Student: How does the starting design sit on its target?
The target is a DUF6978 family protein from Lactobacillaceae: MEKKLDLNNLNEKDVSYLINTLKYPSQEFKVEDIFNTLTTLNLYRVKKDAIVLGVIDDIEYVLHVSVSKYFDIEKRYSIHLRFKDNNEHLIRVDVGSGHHNPNGYPDCSHIDHIHIYNPDIEPHDAIAYPLSNYLDQFPNVSIIIKAFEEFLVYTNIEMGGEKNERAGNETKLS
The starting design is an 82-residue minibinder: MRRSFFILFRELLKKKLLEEFKDIIGIDEGDLDEFFSLKDKEELKKFVEKKGKSVSDEVLDKLVNFVFINKAIKEILEELKR

Predicted starting complex, target first:
Amino acid sequence: MEKKLDLNNLNEKDVSYLINTLKYPSQEFKVEDIFNTLTTLNLYRVKKDAIVLGVIDDIEYVLHVSVSKYFDIEKRYSIHLRFKDNNEHLIRVDVGSGHHNPNGYPDCSHIDHIHIYNPDIEPHDAIAYPLSNYLDQFPNVSIIIKAFEEFLVYTNIEMGGEKNERAGNETKLS
Amino acid sequence: MRRSFFILFRELLKKKLLEEFKDIIGIDEGDLDEFFSLKDKEELKKFVEKKGKSVSDEVLDKLVNFVFINKAIKEILEELKR
């Protein structure tokens, strides 16, 4: 059965499918740029976008990493996956910042939080939930490198998607 | 597949350390295993002093970040092995 999704009008089943479906980095994906962003020591915000592709459906996503140091305190960062075609956020993890939810939703104004595309509200990323509700998926958000790996697992992004790239010393690009 | 990404991260971390700090703390590629085995800022300070260098507390904090990042990458790689 062919998957035809209206990225402007996803339902809950579509959202779950898109989070879980296998994705590979595009050929233009620059691993070093993502690494440098994740390991920045700058006092101002550094960010990087990279293109990721759905393997079955060819949907294009932007993987976004944004990192800053806030005063002398721990890093403040955000990792998200949004659709390239309409800029709607599929999933966003925010650490070191808060979010103001509409009335009737949990208070996230001073805690780490996660947004998942919500079909029932506009904007679709308007609702955040405490990241503490997702400890099975994100047990290590105090450590950005681990959080990044956990994000890749949760969204099913596999790295090294090219045929000739292998783990360890087997990687060859000439 | 995710494992190869973090193997590359490990190599990039080594490259970044040498590019930014090689001359500042007096290390070369042969010193990397010892450097990354250090546990805290006090051990890093002694290591740098053993190399005949003296660095600010701010530089030591940056060096601690390298050790911390390396530890996280190694833990990820061990998990992905299983």

Tutor: All structures and binding effects here are computed, not measured. The binder's first helix lays Phe5, Phe6 and Phe9 across a hydrophobic target patch that includes Val31, Phe35, Ile145, Phe148 and Leu152. Its fourth helix runs past the target's Leu41, Thr39, Lys146 and Glu149.

Student: Is the prediction a gain, a loss or no change for R2K+F6V+E75D?

Tutor: A large loss. In the reference, the best design so far, binder Arg2 pairs with target Glu158, Phe6 sits in the hydrophobic patch, and Glu75 pairs with target Lys146. The candidate has no dependable placement, and no single change can be blamed.

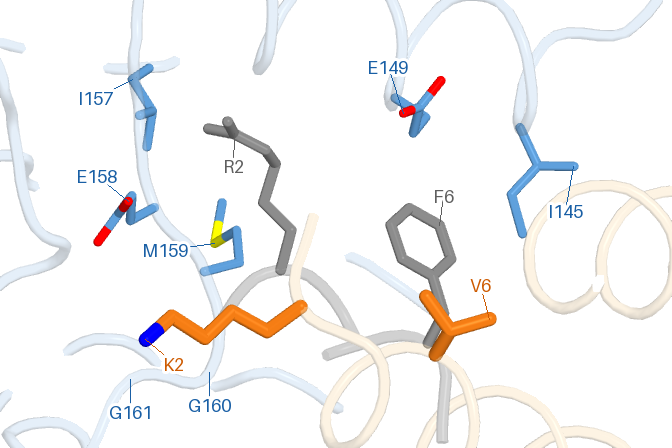
R2K and F6V near target Ile145, Glu149 and Glu158, with old side chains gray, new ones orange and target residues blue. Each close-up shows one of several predicted models, with close polar atoms joined by dashes; the text counts only contacts that most of the models share.

Student: Characterise the predicted binding outcome of L8G.

Tutor: Severely impaired binding. Binder Leu8 rests on target Val31. Glycine gives up that contact and probably loosens the helix, and binder Lys62 and Asn65 also lose target Leu41.

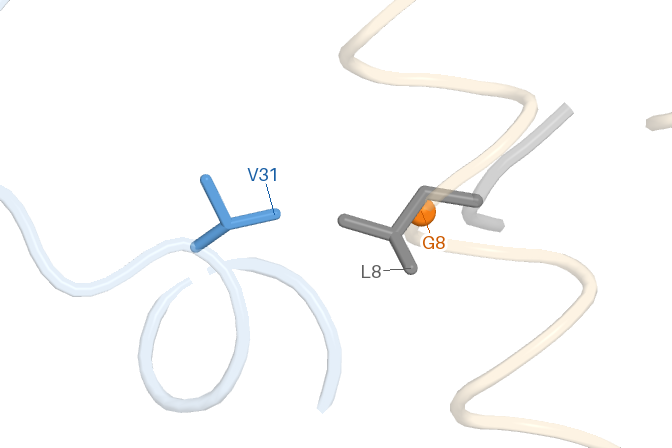
L8G beside target Val31.

Student: Is L17F expected to enhance binding?

Tutor: No, to reduce it. Neither side chain steadily touches the target, so the effect is presumably indirect. Despite some new contacts elsewhere, binder Phe6 loses target Leu152 and binder Phe9 loses target Phe148.

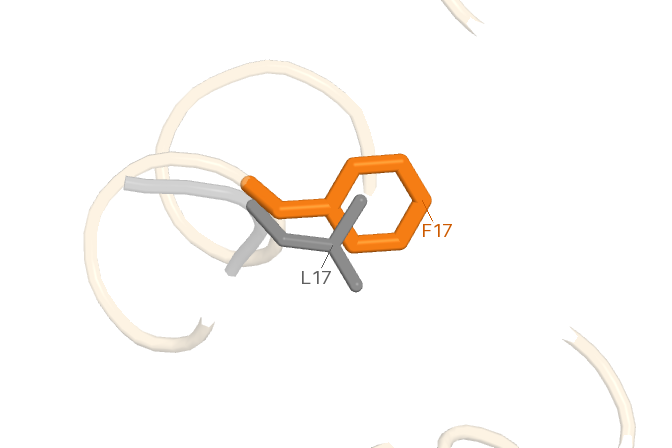
L17F, with no target residue near enough to draw.

Student: Would F6L be a predicted gain or loss?

Tutor: A large loss. Binder Phe6 nestles against target Ile145, Phe148, Glu149 and Leu152, whereas leucine yields no reliable complex. Being hydrophobic is apparently not enough; the broad ring seems to matter.

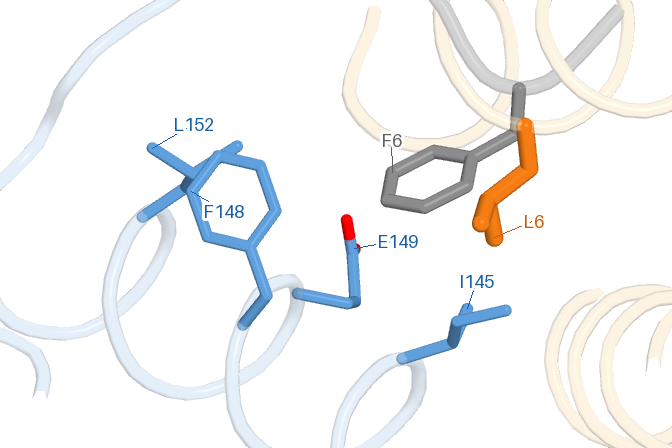
F6L among target Ile145, Phe148, Glu149 and Leu152.

Student: Does F6L+L12F+I76V reduce modelled binding?

Tutor: Yes, sharply. Binder Leu12 normally meets target Glu32 and Phe35, and binder Ile76 meets Ile145, Lys146 and Glu149. Now the docking is uncertain, but F6L does that alone, so we learn little about the other changes.

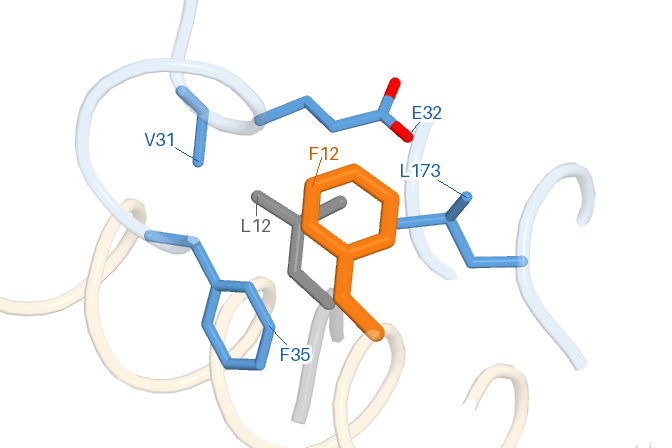
L12F near target Val31, Glu32 and Phe35.

Student: Gain, loss or no change from I69Q?

Tutor: A large predicted loss. Binder Ile69 leans on target Thr39, and with glutamine no clear binding arrangement emerges. This reference may depend on that nonpolar contact.

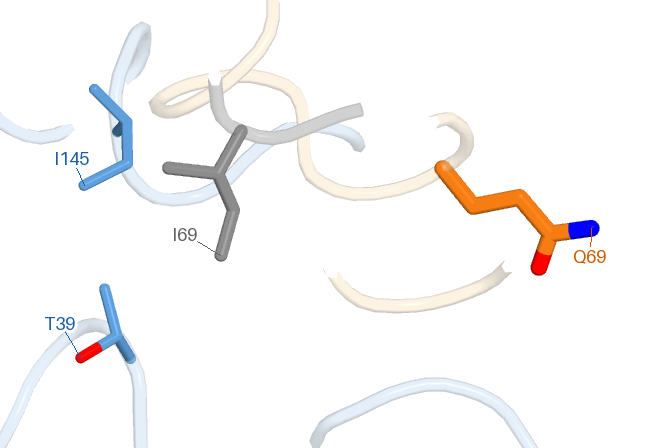
I69Q, overlaid on the earlier design's pose, near target Thr39 and Ile145.

Student: How would you characterise E79K?

Tutor: Improved binding is predicted. Binder Glu79 lies near target Glu149, negative against negative. Lysine turns that likely repulsion into a salt bridge, and this candidate becomes the reference.

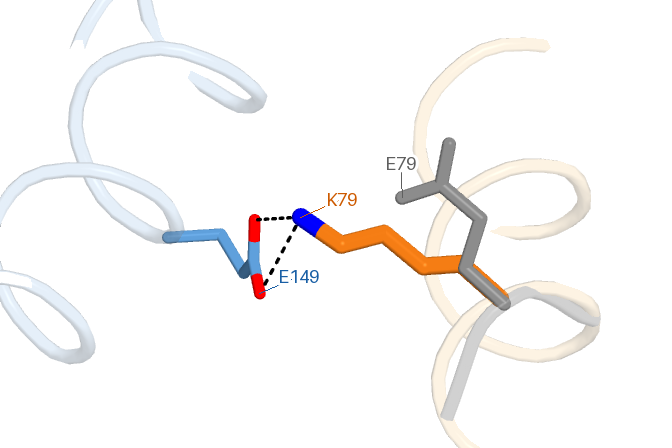
E79K beside target Glu149.

Student: Does M1I+R2S+K16L enhance computed binding?

Tutor: No, it greatly reduces it. Binder Ile1 and Leu16 find target Glu158 and Leu41 respectively, but the binder shifts. Ser2 bonds to the target's Met159 backbone, giving up arginine's salt bridge to Glu158, hydrogen bond to the Ile157 backbone and packing on Leu152 and Val153. That looks costly, though it is not isolated.

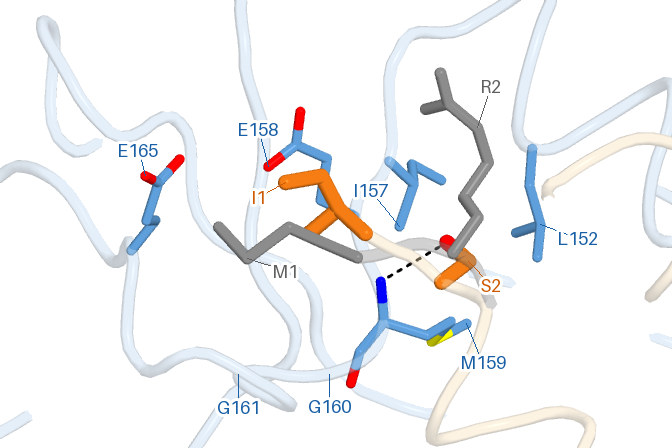
R2S and M1I near target Leu152, Ile157, Glu158 and Met159.

Student: Would K16F be a gain or a loss?

Tutor: A large loss in the model. Binder Lys16 only grazes the target in this reference, while phenylalanine presses against target Phe35 and Leu41. But the binder moves, its Lys15 losing target Glu32 and its Lys62 losing Leu41. The new packing may come at the expense of the overall fit.

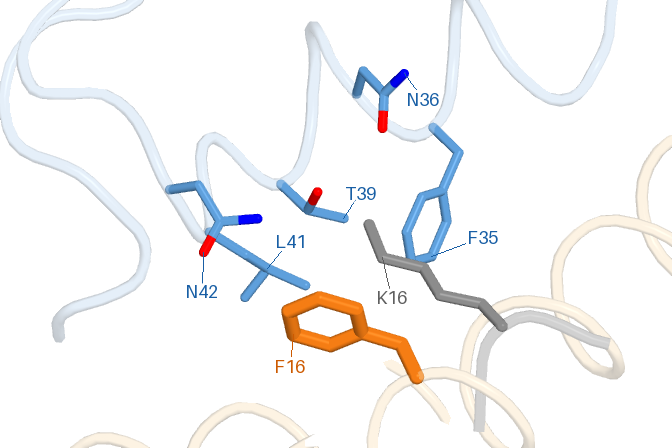
K16F near target Phe35, Asn36, Thr39 and Leu41.

Student: Is E75Q predicted to reduce binding?

Tutor: Yes. The binder's glutamine still lies against target Lys146, but a hydrogen bond replaces the salt bridge. With the shape almost unchanged, the missing charge is the likely cause.

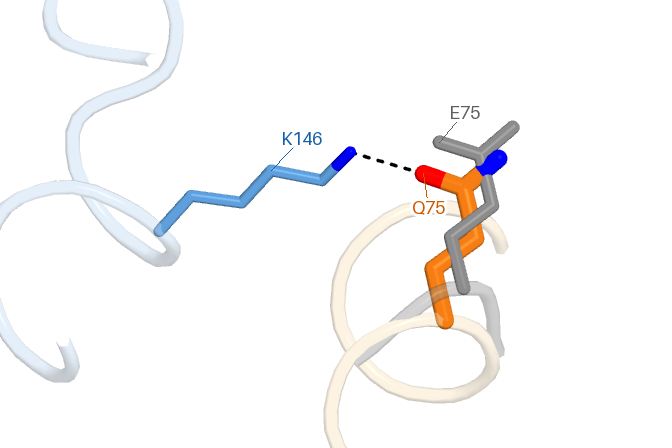
E75Q beside target Lys146.

Student: Gain, loss or no change from F6R+L8V+L12M?

Tutor: A large computed loss. Binder Arg6 leaves the hydrophobic patch and merely brushes target Val153, Val8 trades target Val31 for Glu32, and Met12 adds target Asn36. The binder slides, and its Arg2 loses several contacts. This fits a need for the ring at position 6, without separating the changes.

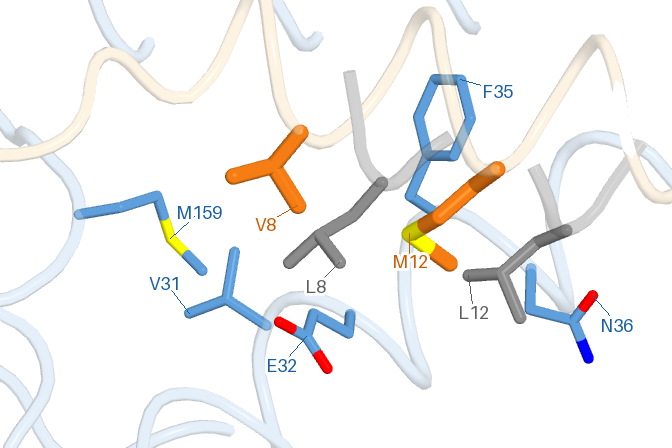
L12M and L8V near target Val31, Glu32, Phe35 and Asn36.

Student: Characterise the outcome of M1S+N65E+I76V.

Tutor: Predicted binding improves. Binder Ser1 makes a backbone hydrogen bond with target Met159, which methionine hardly reaches. Binder Glu65 packs against target Leu41, which asparagine only skims, and forms a salt bridge with target Lys69. The smaller Val76 loses target Ile145, while binder Lys79 and Leu80 settle onto Glu149. The credit cannot be divided yet, and all three changes enter the reference.

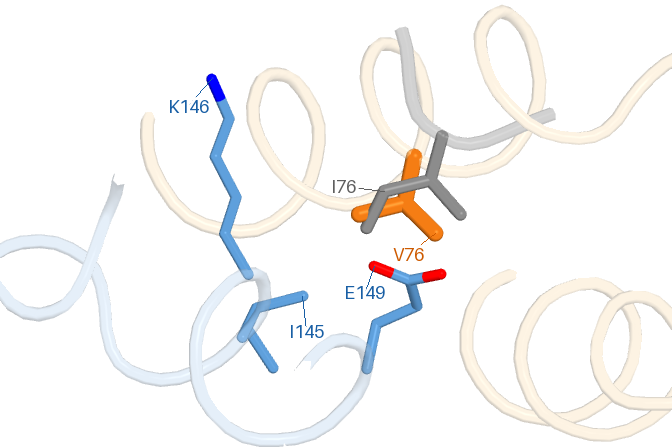
I76V near target Ile145, Lys146 and Glu149.

Student: Does R2E+I7L+E65L enhance binding?

Tutor: No, it is predicted to reduce it heavily, leaving no trustworthy placement. Binder Ile7 has no lasting target contact, but R2E puts an acid where arginine pairs with target Glu158, and E65L removes the partner of target Lys69. Either could be responsible.

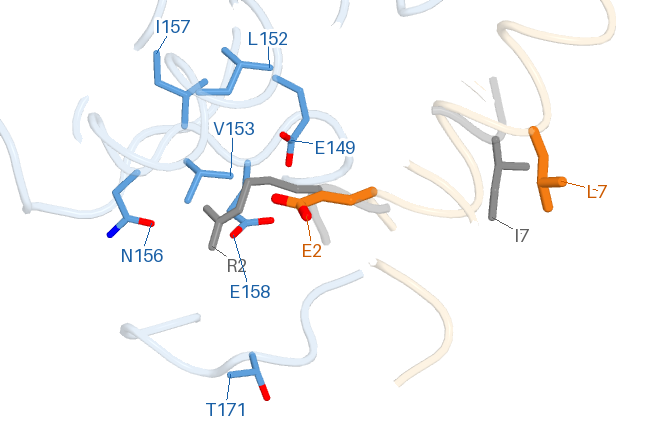
R2E and I7L near target Leu152, Val153, Ile157 and Glu158.

Student: Would I7F+L8I+L12M be a gain or a loss?

Tutor: A large predicted loss. Binder position 7 still makes no steady contact, and Ile8 and Met12 keep the leucines' target partners. Nearby, binder Arg2, Ser4 and Phe5 lose packing on target Glu158, Met159 and Pro25 respectively. The contacts at the changed positions don't explain the drop.

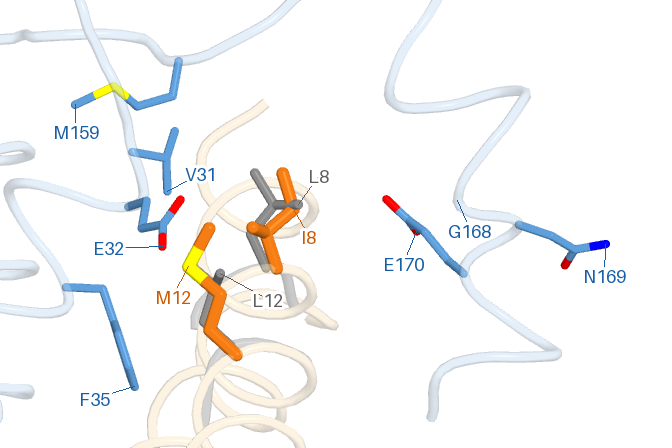
L12M and L8I near target Val31, Glu32 and Phe35.

Student: Does E65S reduce expected binding?

Tutor: Yes. Short, neutral serine loses the salt bridge to target Lys69 and scarcely reaches target Leu41. Binder Phe5 also sheds some contacts. This suggests that glutamate's length and charge contribute to the reference's fit.

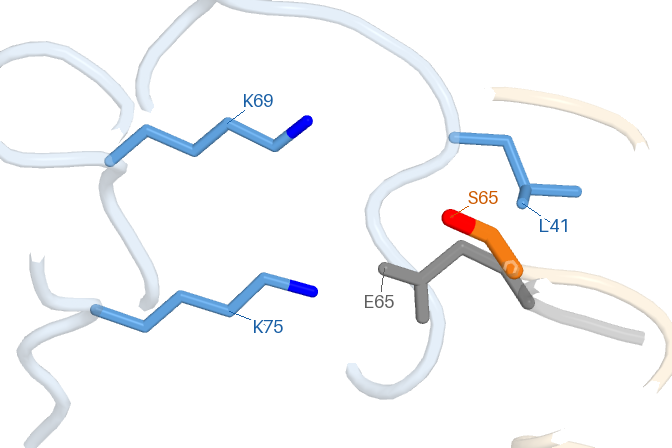
E65S near target Leu41, Lys69 and Lys75.

Student: Gain, loss or no change from F5V+L8G+F9Y?

Tutor: A large predicted loss, with no convincing docking. Binder Phe5 spans target residues from Pro25 and Phe29 to Leu152 and Met159, and binder Phe9 sits among Val31, Phe35, Leu38, Ile145 and Phe148. Valine could leave a gap and tyrosine could bury a hydroxyl, but L8G is already damaging alone.

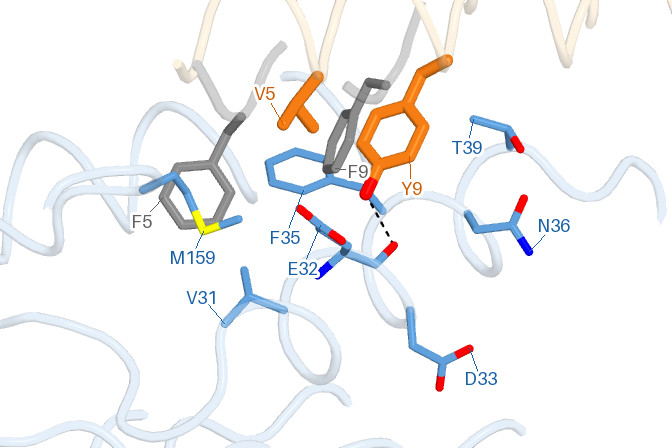
F9Y and F5V near target Val31, Phe35 and Met159.

Student: Characterise the modelled outcome of L8T+F68A+E75D.

Tutor: Impaired binding. Binder Thr8 still touches target Val31, Asp75 keeps the salt bridge to target Lys146, and position 68 has no steady contact either way. Binder Phe5 loses target Pro25 and Leu152 while gaining Phe148, but the contacts single out no change.

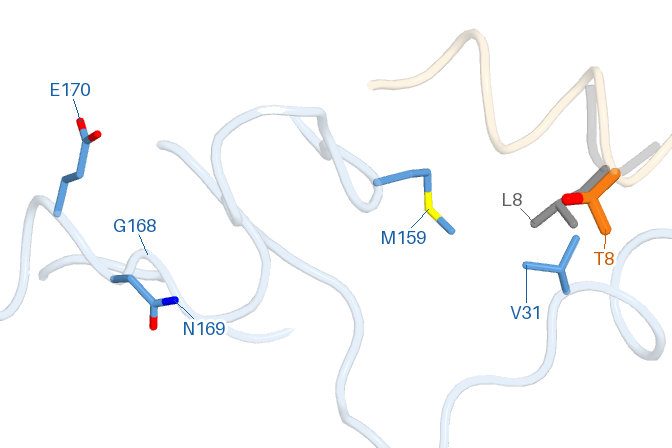
L8T near target Val31 and Met159.

Student: Does I69Q enhance binding on the current reference?

Tutor: No, predicted binding is about the same, and the reference stays. Binder Gln69 keeps the packing on target Thr39, bonds to its backbone and reaches Ile145, while binder Phe9 loses Ile145. The same change is very costly in the starting design, so the contacts gained since may make this position more tolerant.

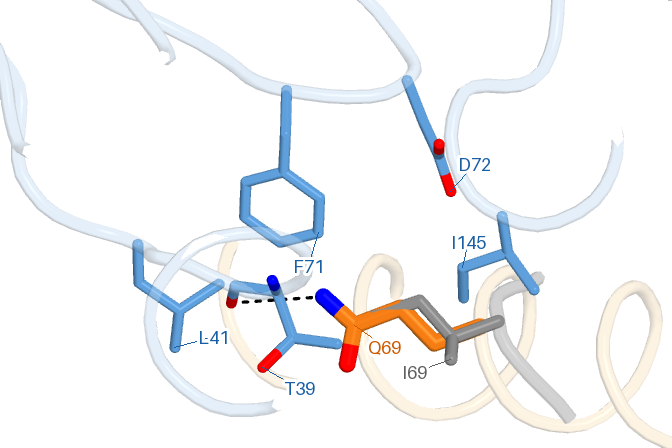
I69Q near target Thr39, Leu41 and Ile145.

Student: Which design comes out best, and what does this target want?

Tutor: The design carrying M1S+N65E+I76V+E79K, which is predicted to bind far better than the start.
Its sequence is: SRRSFFILFRELLKKKLLEEFKDIIGIDEGDLDEFFSLKDKEELKKFVEKKGKSVSDEVLDKLVEFVFINKAIKEVLEKLKR

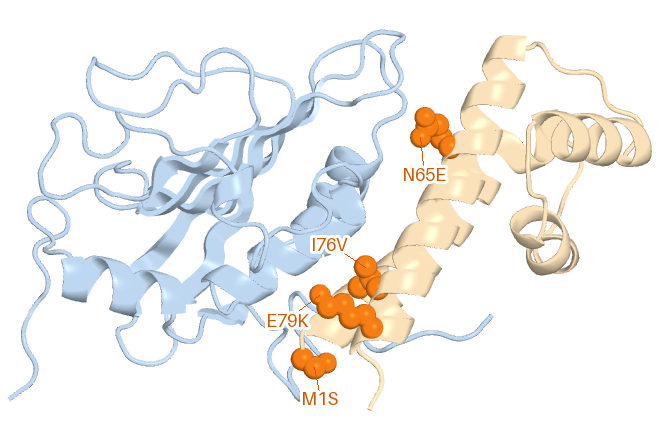
The final complex, with the target pale blue, the binder pale orange and side chains that differ from the start as orange spheres.

Tutor: The predictions favor keeping the first helix's hydrophobic face: the binder's Phe5, Phe6 and Phe9 in the target's patch, with Leu8 on Val31 and Leu12 on Phe35. The evidence is most direct for Phe6 and Leu8, since the others change only in combination.

Around that core they favor complementary charges: binder Lys79 for target Glu149, binder Glu75 for target Lys146, binder Glu65 for target Lys69 and, less certainly, binder Arg2 for target Glu158.

They disfavor an acid facing Glu149, a smaller side chain at binder position 6, glycine at 8, and phenylalanine at 16 or 17. Binder position 69 accepts glutamine only in the improved design, so each change is best judged against the interface around it.